Target, the copper binding protein CusF from Alphaproteobacteria: MKKILPAILLAIATAGASQPAFAHGATQPKHGGIVSMSGETLFELVNAPTGIQLFVVDDDEPVVATAMTAKLSLDAGGKTQNIMLKPAAGNRFDGPVLKLKPGAKLGVLVIDKTSQAHLGTTFIIK

Starting antibody Fv, with heavy (HC) and light (LC) chains each numbered sequentially: VH: QVQLVQSGAEVKKPGASVKVSCKASGYTSTNAISNWVRQAPGQGLEWMGLIADGIPIINYAQKLQGRVTMTTDTSTSTAYMELRSLRSDDTAVYYCARKDSGGRDLYWGQGTLVTVSS VL: DIQMTQSPSSLSASVGDRVTITCKASQNEDISVGWYQQKPGKAPKRLIYSTSKLDSGVPSRFSGSGSGTEFTLTISNLQPEDFATYYCQQNRDFTWTFGQGTKLEIK

Computed backbone of the complex, before any changes:
């Protein structure tokens, strides 16, 4: 009884990787952070190893960070920490390294030095 | 036309607390900033702090840290300022000043006289 | 942390005069100044914001200027309704600091 074993050519089928479904919308992060919209203002918060970065776009126009002053408030576990952000290049504001725990509330307030108009939002850390 | 209406005058004893309210009517702003300012009789203006409505941003004058608490009620468009451990030099007219997000106009309440006497 | 020192503390003038009130900041920071008018028994009213910009409805006889540590409010052609107390105010870093005030009285 002679069985002919066909050579099993293991075709590694590249399984068509099902692409993960991404939510499409105007609020996708541009800098790898979390996004919050308040009215016509988009805020993006990046928790970089070098410190917090905040990016602000008002009415689809990046703000001029040096024309503004920005404050961040971290409310975690019933404790509040107030942080003045420093204007950086373009629409970025820089802060210190923060330990952001899930459920923490981060308030943001930005004031235009010339008009005295303000913009703000709240982030909830996941 | 925006109006800010503050709670009525109060007479307090030393060691008590007072809570002043400031209700906005005639607008629909979110994230409004309320500043609190007091004026002792015959004296200048003294800033007490600010609070943003709907954002956890609060900044108190350093002299008042530990004695002052500011809160908001977004559903009634009302800001509150509470001052504890009152002393005679806390006798003043207390004002709220409010500004809308994205707006430029600064609105003032009518003032609330708080008298602290033994 | 910025202190604002106003001068003079008081001043007398006549209708039609031109007066200048000065406010000095304790630090040479990038600050801007507001100017406020207050009449007895009334809340303050902002006249000037961002050093030189007129608030809504404020007459053009009021003007503000300055930079660095020195700021001025100028009132030209004084009117009877201009006799009041005036305060400068800085608003850097989400903090307000008022000067001590200048009382402008009719001569």
């Amino acid at each position: 009884m002679k069985k002919i074993l066909p050579a099993i050519l293991l075709a590694i089928a590249t399984a068509g990787a099902s692409q993960p479904a991404f939510a499409h919308g105007a609020t996708q992060p541009k800098h790898g952070g979390i996004v919050s919209m308040s009215g016509e203002t988009l805020f993006e918060l990046v928790n970089a190893p070098t410190g917090i970065q905040l990016f602000v776009v008002d009415d689809d126009e990046p703000v001029v960070a040096t024309a503004m002053t920005a404050k961040l408030s971290l409310d975690a576990g019933g404790k509040t920490q107030n942080i003045m952000l420093k204007p950086a290049a373009g629409n970025r504001f820089d802060g210190p390294v923060l330990k952001l725990k899930p459920g923490a509330k981060l308030g943001v307030l930005v004031i235009d030095k010339t008009s005295q108009a303000h913009l703000g939002t709240t982030f909830i850390i996941k | 036309q925006v109006q800010l209406v503050q709670s009525g005058a109060e007479v307090k004893k030393p060691g008590a607390s007072v809570k002043v309210s400031c209700k906005a009517s005639g607008y629909t702003s979110t994230n409004a900033i309320s500043n609190w300012v007091r004026q002792a009789p015959g004296q200048g203006l003294e800033w007490m702090g600010l609070i943003a409505d709907g954002i956890p941003i609060i900044n108190y004058a350093q002299k008042l840290q530990g004695r002052v608490t500011m809160t908001t009620d977004t559903s009634t468009s009302t800001a509150y300022m509470e001052l504890r451990s009152l002393r005679s030099d806390d006798t003043a007219v207390y004002y709220c000043a409010r500004k809308d997000s994205g707006g430029r106009d600064l609105y003032w309440g009518q003032g609330t006289l708080v008298t602290v006497s033994s | 942390d910025i202190q604002m020192t106003q001068s003079p503390s008081s001043l007398s003038a006549s209708v039609g005069d031109r007066v200048t009130i000065t406010c000095k900041a304790s630090q040479n920071e990038d600050i801007s100044v507001g100017w406020y008018q207050q009449k007895p028994g009334k809340a303050p009213k902002r006249l000037i914001y961002s050093t030189s910009k007129l608030d809504s409805g404020v007459p053009s006889r009021f003007s503000g200027s300055g930079s660095g540590t020195e700021f001025t409010l100028t009132i030209s052609n004084l009117q009877p309704e201009d006799f009041a107390t005036y305060y400068c105010q800085q608003n850097r870093d989400f903090t307000w600091t008022f000067g001590q005030g200048t009382k402008l009285e009719i001569k």

All structures and binding outcomes here were predicted from models of the complex, and none was measured.

## Variant 1: HC position 54

HC glycine 54 to leucine, compared with the starting design as parent, was predicted to bind far worse. In the parent, the backbone of this CDR-H2 glycine hydrogen-bonded to target Thr122. With leucine, the complex could not be modelled reliably. Glycine allows tight turns and close approaches, so leucine may have strained the loop or crowded the target strand.

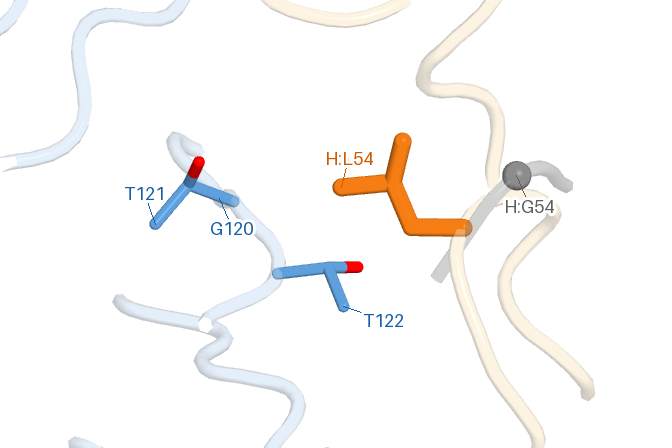
HC glycine 54 to leucine, with the old side chain gray, the new one orange, and target Gly120, Thr121 and Thr122 blue. These views use one predicted model apiece and draw its polar contacts as dashes; the text counts only contacts that most of the models share.

## Variant 2: HC position 101

HC serine 101 to phenylalanine, scored against the target, showed a large loss in predicted affinity. The CDR-H3 serine had rested against target His118 and hydrogen-bonded to its backbone. The variant gave no trustworthy binding geometry, perhaps because a bulky ring could not fit where the loop ran so close to the target.

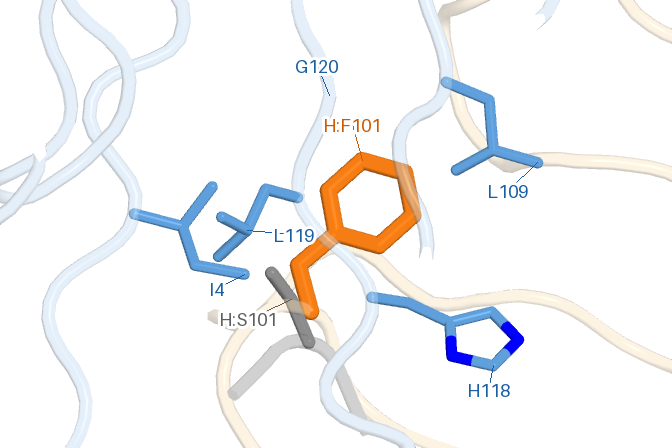
HC serine 101 to phenylalanine, shown with target Leu109, His118, Leu119 and Gly120.

## Variant 3: LC position 50

What LC serine 50 to asparagine did to predicted binding was essentially nothing. The CDR-L2 serine had hydrogen-bonded to the backbone of target Lys113 and Thr114, whereas asparagine only grazed them. These bonds to a target loop seemed dispensable, possibly because water could replace them. The parent was kept.

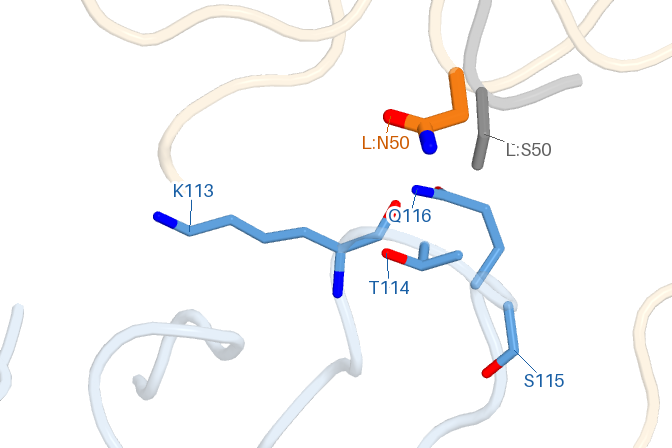
HC-partnered LC serine 50 to asparagine, beside target Lys113, Thr114, Ser115 and Gln116.

## Variant 4: HC position 33

HC isoleucine 33 to leucine came out about equivalent to the parent in predicted binding. Both side chains lay against target Leu109 and His118 from CDR-H1, as might be expected of hydrophobic residues of the same size. Elsewhere, HC Asn59 lost its hydrogen bond to target Lys71 at no evident cost. Isoleucine stayed.

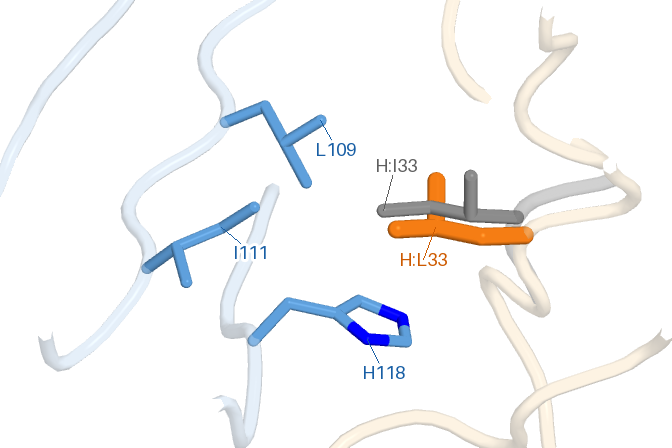
HC isoleucine 33 to leucine, with target Leu109, Ile111 and His118.

## Variant 5: HC position 101

HC serine 101 to histidine brought a loss in modelled affinity. Histidine contacted target His118 and Leu119 and bonded to the backbone of target Gly120, in place of serine's bond to the His118 backbone. In CDR-H2, hydrogen bonds from HC Ile58 to target Asn82 and from HC Asn59 to target Lys71 also disappeared. Accommodating the ring may have shifted the antibody, costing more than the new contacts returned.

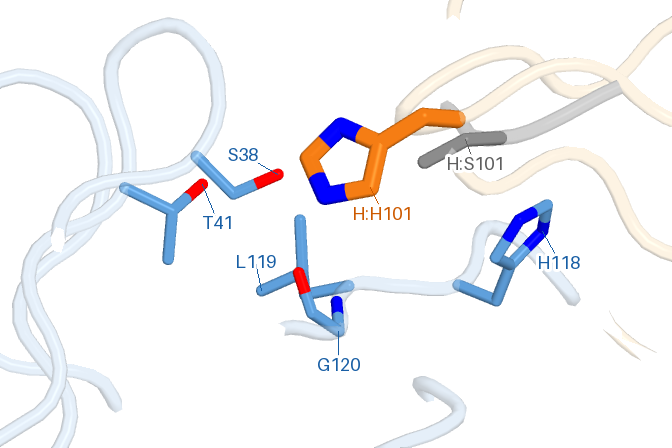
HC serine 101 to histidine, among target Ser38, Thr41, His118, Leu119 and Gly120.

## Variant 6: HC position 101

The effect of HC serine 101 to tyrosine was to reduce predicted binding sharply. Where serine had sat against target His118, tyrosine left the model without a dependable arrangement of the complex. Keeping a hydroxyl was not enough. Every ring tried here had fared poorly, which suggested limited room.

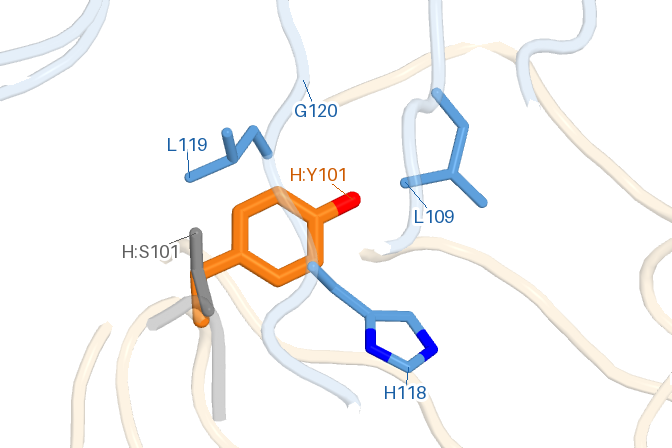
HC serine 101 to tyrosine, near target Leu109, His118, Leu119 and Gly120.

## Variant 7: HC position 57

HC isoleucine 57 to phenylalanine was predicted to bind better than the parent. The CDR-H2 isoleucine had touched target Lys71, Leu72, Ser73, Gly107 and Leu109, and phenylalanine retained Lys71, Ser73 and Leu109. HC Asn59 switched its hydrogen bond from target Lys71 to Asn82, and the backbone of LC Asp93 bonded to target Lys71, while HC Gly54 lost its bond to target Thr122.

The flat ring may have suited the surface formed by the target's leucine and the hydrocarbon stem of its lysine, though the rearranged bonds could also have contributed. This variant became the parent.

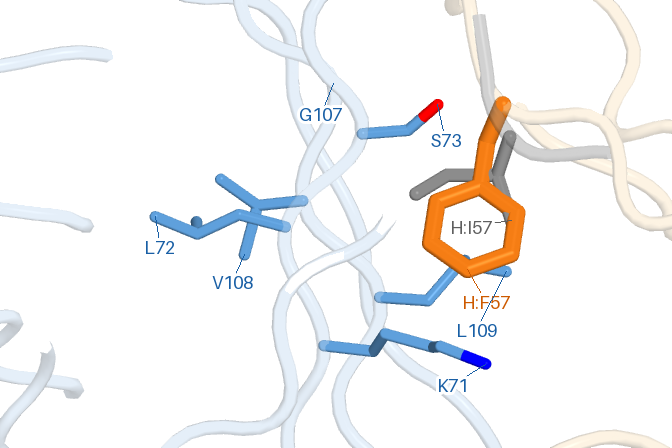
HC isoleucine 57 to phenylalanine, against target Lys71, Leu72, Ser73, Gly107, Val108 and Leu109.

## Variant 8: LC position 91

LC asparagine 91 to threonine produced no real change in computed affinity. The CDR-L3 asparagine had hydrogen-bonded to target Gln116, which the shorter threonine scarcely reached. That bond apparently added little, and the mutation was not carried forward.

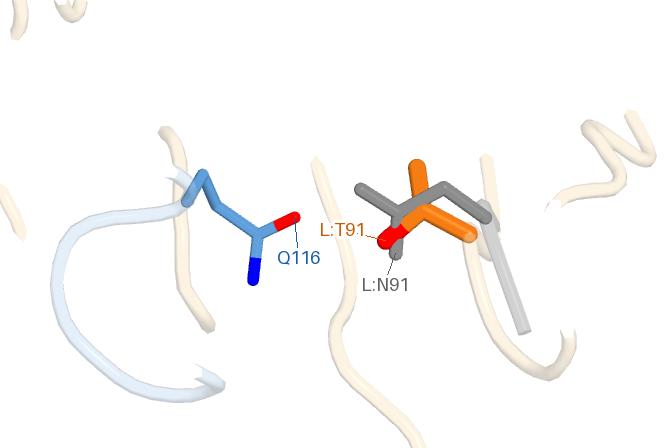
LC asparagine 91 to threonine, next to target Gln116.

## Variant 9: HC position 33

What HC isoleucine 33 to serine did was greatly weaken predicted binding. Isoleucine had covered target Leu109 and His118, but with serine no credible docked structure emerged. Since leucine had been tolerated, the position probably needed hydrophobic bulk that a small polar residue could not supply.

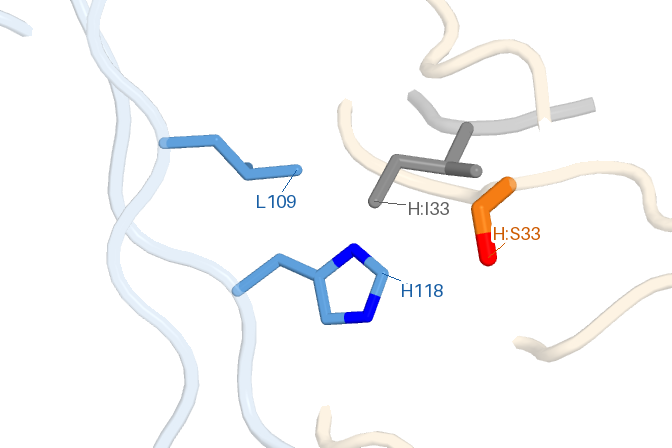
HC isoleucine 33 to serine, facing target Leu109 and His118.

## Variant 10: HC position 100

HC aspartate 100 to threonine was modelled as binding worse than the parent. Both residues only brushed target His118, so the contacts did not explain the loss. Removing the charge or adding a branched side chain might have altered the shape of CDR-H3. Aspartate was retained.

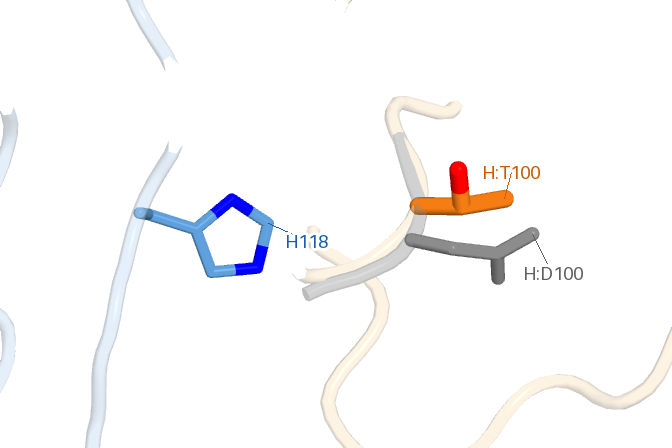
HC aspartate 100 to threonine, alongside target His118.

## Variant 11: HC position 104

HC arginine 104 to proline gave a large gain in predicted affinity. The CDR-H3 arginine had made only glancing contact with target Ser115, whereas proline sat against target Gln116. HC Phe57 added contacts with target Leu72 and Val108, and the HC Ile58 backbone bonded to target Ser73. Hydrogen bonds were lost from HC Asn31 to target Ser38, LC Ser50 to target Thr114, and LC Asn91 to target Gln116.

Proline restricts the backbone, so it may have steadied CDR-H3, while removing a long, charged side chain may have let the antibody settle differently. The mutation joined HC Phe57 in the new parent.

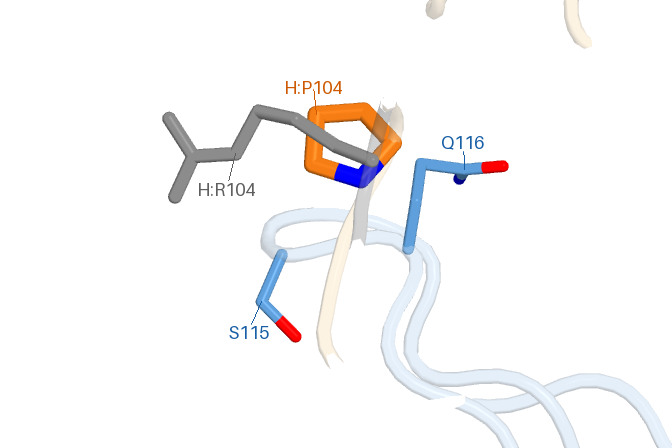
HC arginine 104 to proline, with the old binder laid onto the new pose beside target Ser115 and Gln116.

## Variant 12: HC position 56

The effect of HC proline 56 to phenylalanine was to improve predicted binding. The CDR-H2 proline had contacted target Gly107 and Thr122. Phenylalanine reached across target Ser73, Leu74, Asp75 and Lys105, and its backbone hydrogen-bonded to target Thr122, although HC Ile55 lost contact with target Leu109. The ring probably helped by covering more of the strand surface, and replacing proline also freed a backbone NH for bonding. This became the parent.

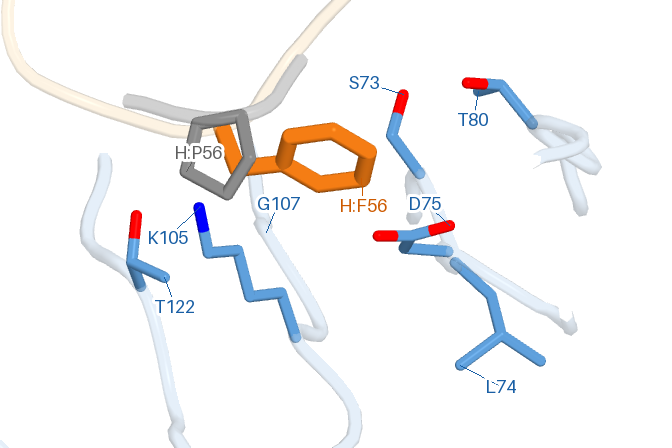
HC proline 56 to phenylalanine, with target Ser73, Leu74, Asp75, Lys105, Gly107 and Thr122.

## Variant 13: HC position 56

HC phenylalanine 56 to leucine was computed to bind worse than the parent. Leucine kept the backbone bond to target Thr122 and touched target Lys105 and Thr122, but gave up target Ser73, Leu74 and Asp75. Because the bond survived, the ring's broader reach was the likelier source of phenylalanine's advantage. Phenylalanine stayed.

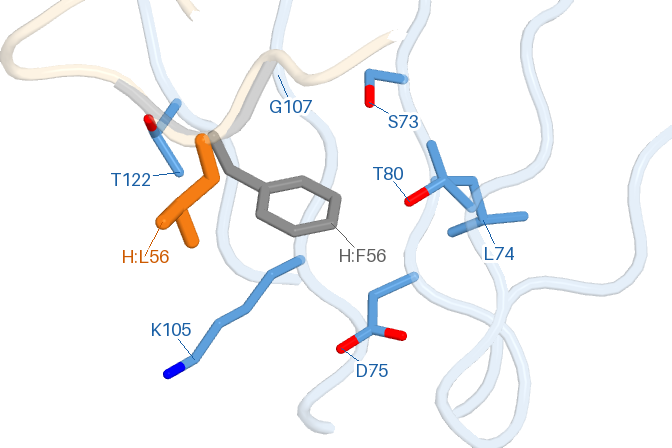
HC phenylalanine 56 to leucine, with target Ser73, Leu74, Asp75, Lys105, Gly107 and Thr122.

## Variant 14: HC position 101

HC serine 101 to threonine left predicted affinity about unchanged. In this parent, serine lay against target His118 and shared a backbone-to-backbone hydrogen bond with it, and threonine preserved both interactions. The site evidently had room for an extra methyl group but gained nothing from it, so serine was kept.

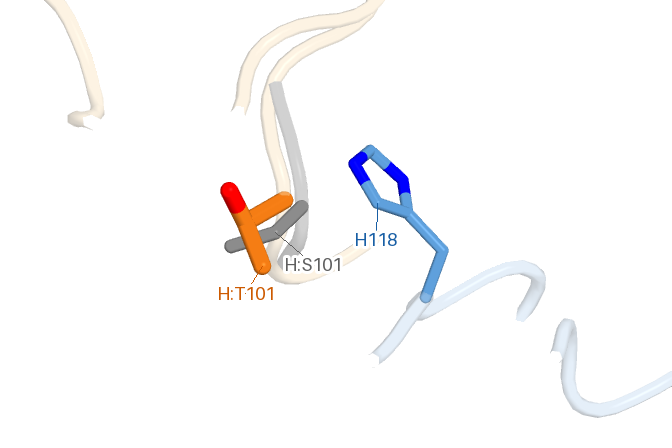
HC serine 101 to threonine, at target His118.

## What the predictions favored

The best design carried HC isoleucine 57 to phenylalanine, arginine 104 to proline and proline 56 to phenylalanine. It was predicted to bind far better than the start, with a confidently modelled interface.

Final sequence: VH: QVQLVQSGAEVKKPGASVKVSCKASGYTSTNAISNWVRQAPGQGLEWMGLIADGIFFINYAQKLQGRVTMTTDTSTSTAYMELRSLRSDDTAVYYCARKDSGGPDLYWGQGTLVTVSS VL: DIQMTQSPSSLSASVGDRVTITCKASQNEDISVGWYQQKPGKAPKRLIYSTSKLDSGVPSRFSGSGSGTEFTLTISNLQPEDFATYYCQQNRDFTWTFGQGTKLEIK

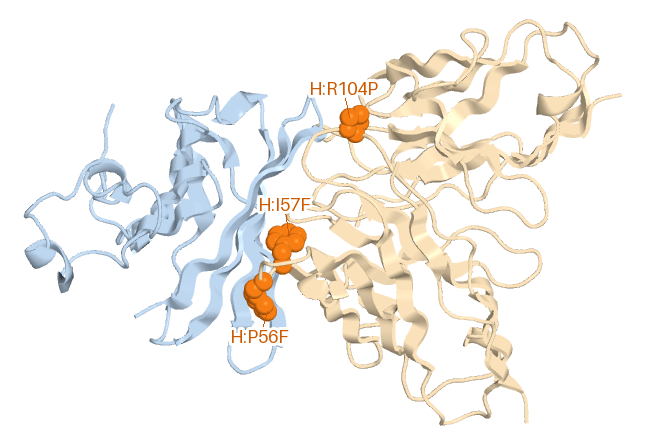
The whole final complex, with the target pale blue, the binder pale orange, and side chains that differ from the start as orange spheres.

The predictions favored aromatic side chains on the target's strands: HC Phe56 over target Ser73, Leu74, Asp75 and Lys105, and HC Phe57 over target Lys71, Leu72, Ser73 and Leu109. LC Phe94, never varied, covered an adjoining patch that included target Met84, Leu109 and Ile111. Around target His118, they favored an aliphatic residue such as isoleucine or leucine at HC 33 and a small one such as serine or threonine at HC 101. Proline was preferred to arginine at HC 104, against target Gln116.

Backbone hydrogen bonds to target Ser73, Asn82, His118 and Thr122 accompanied this packing, as did an untested salt bridge between LC Asp30 and target Lys113. The hydrogen bonds from LC 50 and LC 91 appeared expendable. The models argued against rings at HC 101, serine at HC 33, leucine at HC 54 or 56, and threonine in place of HC Asp100.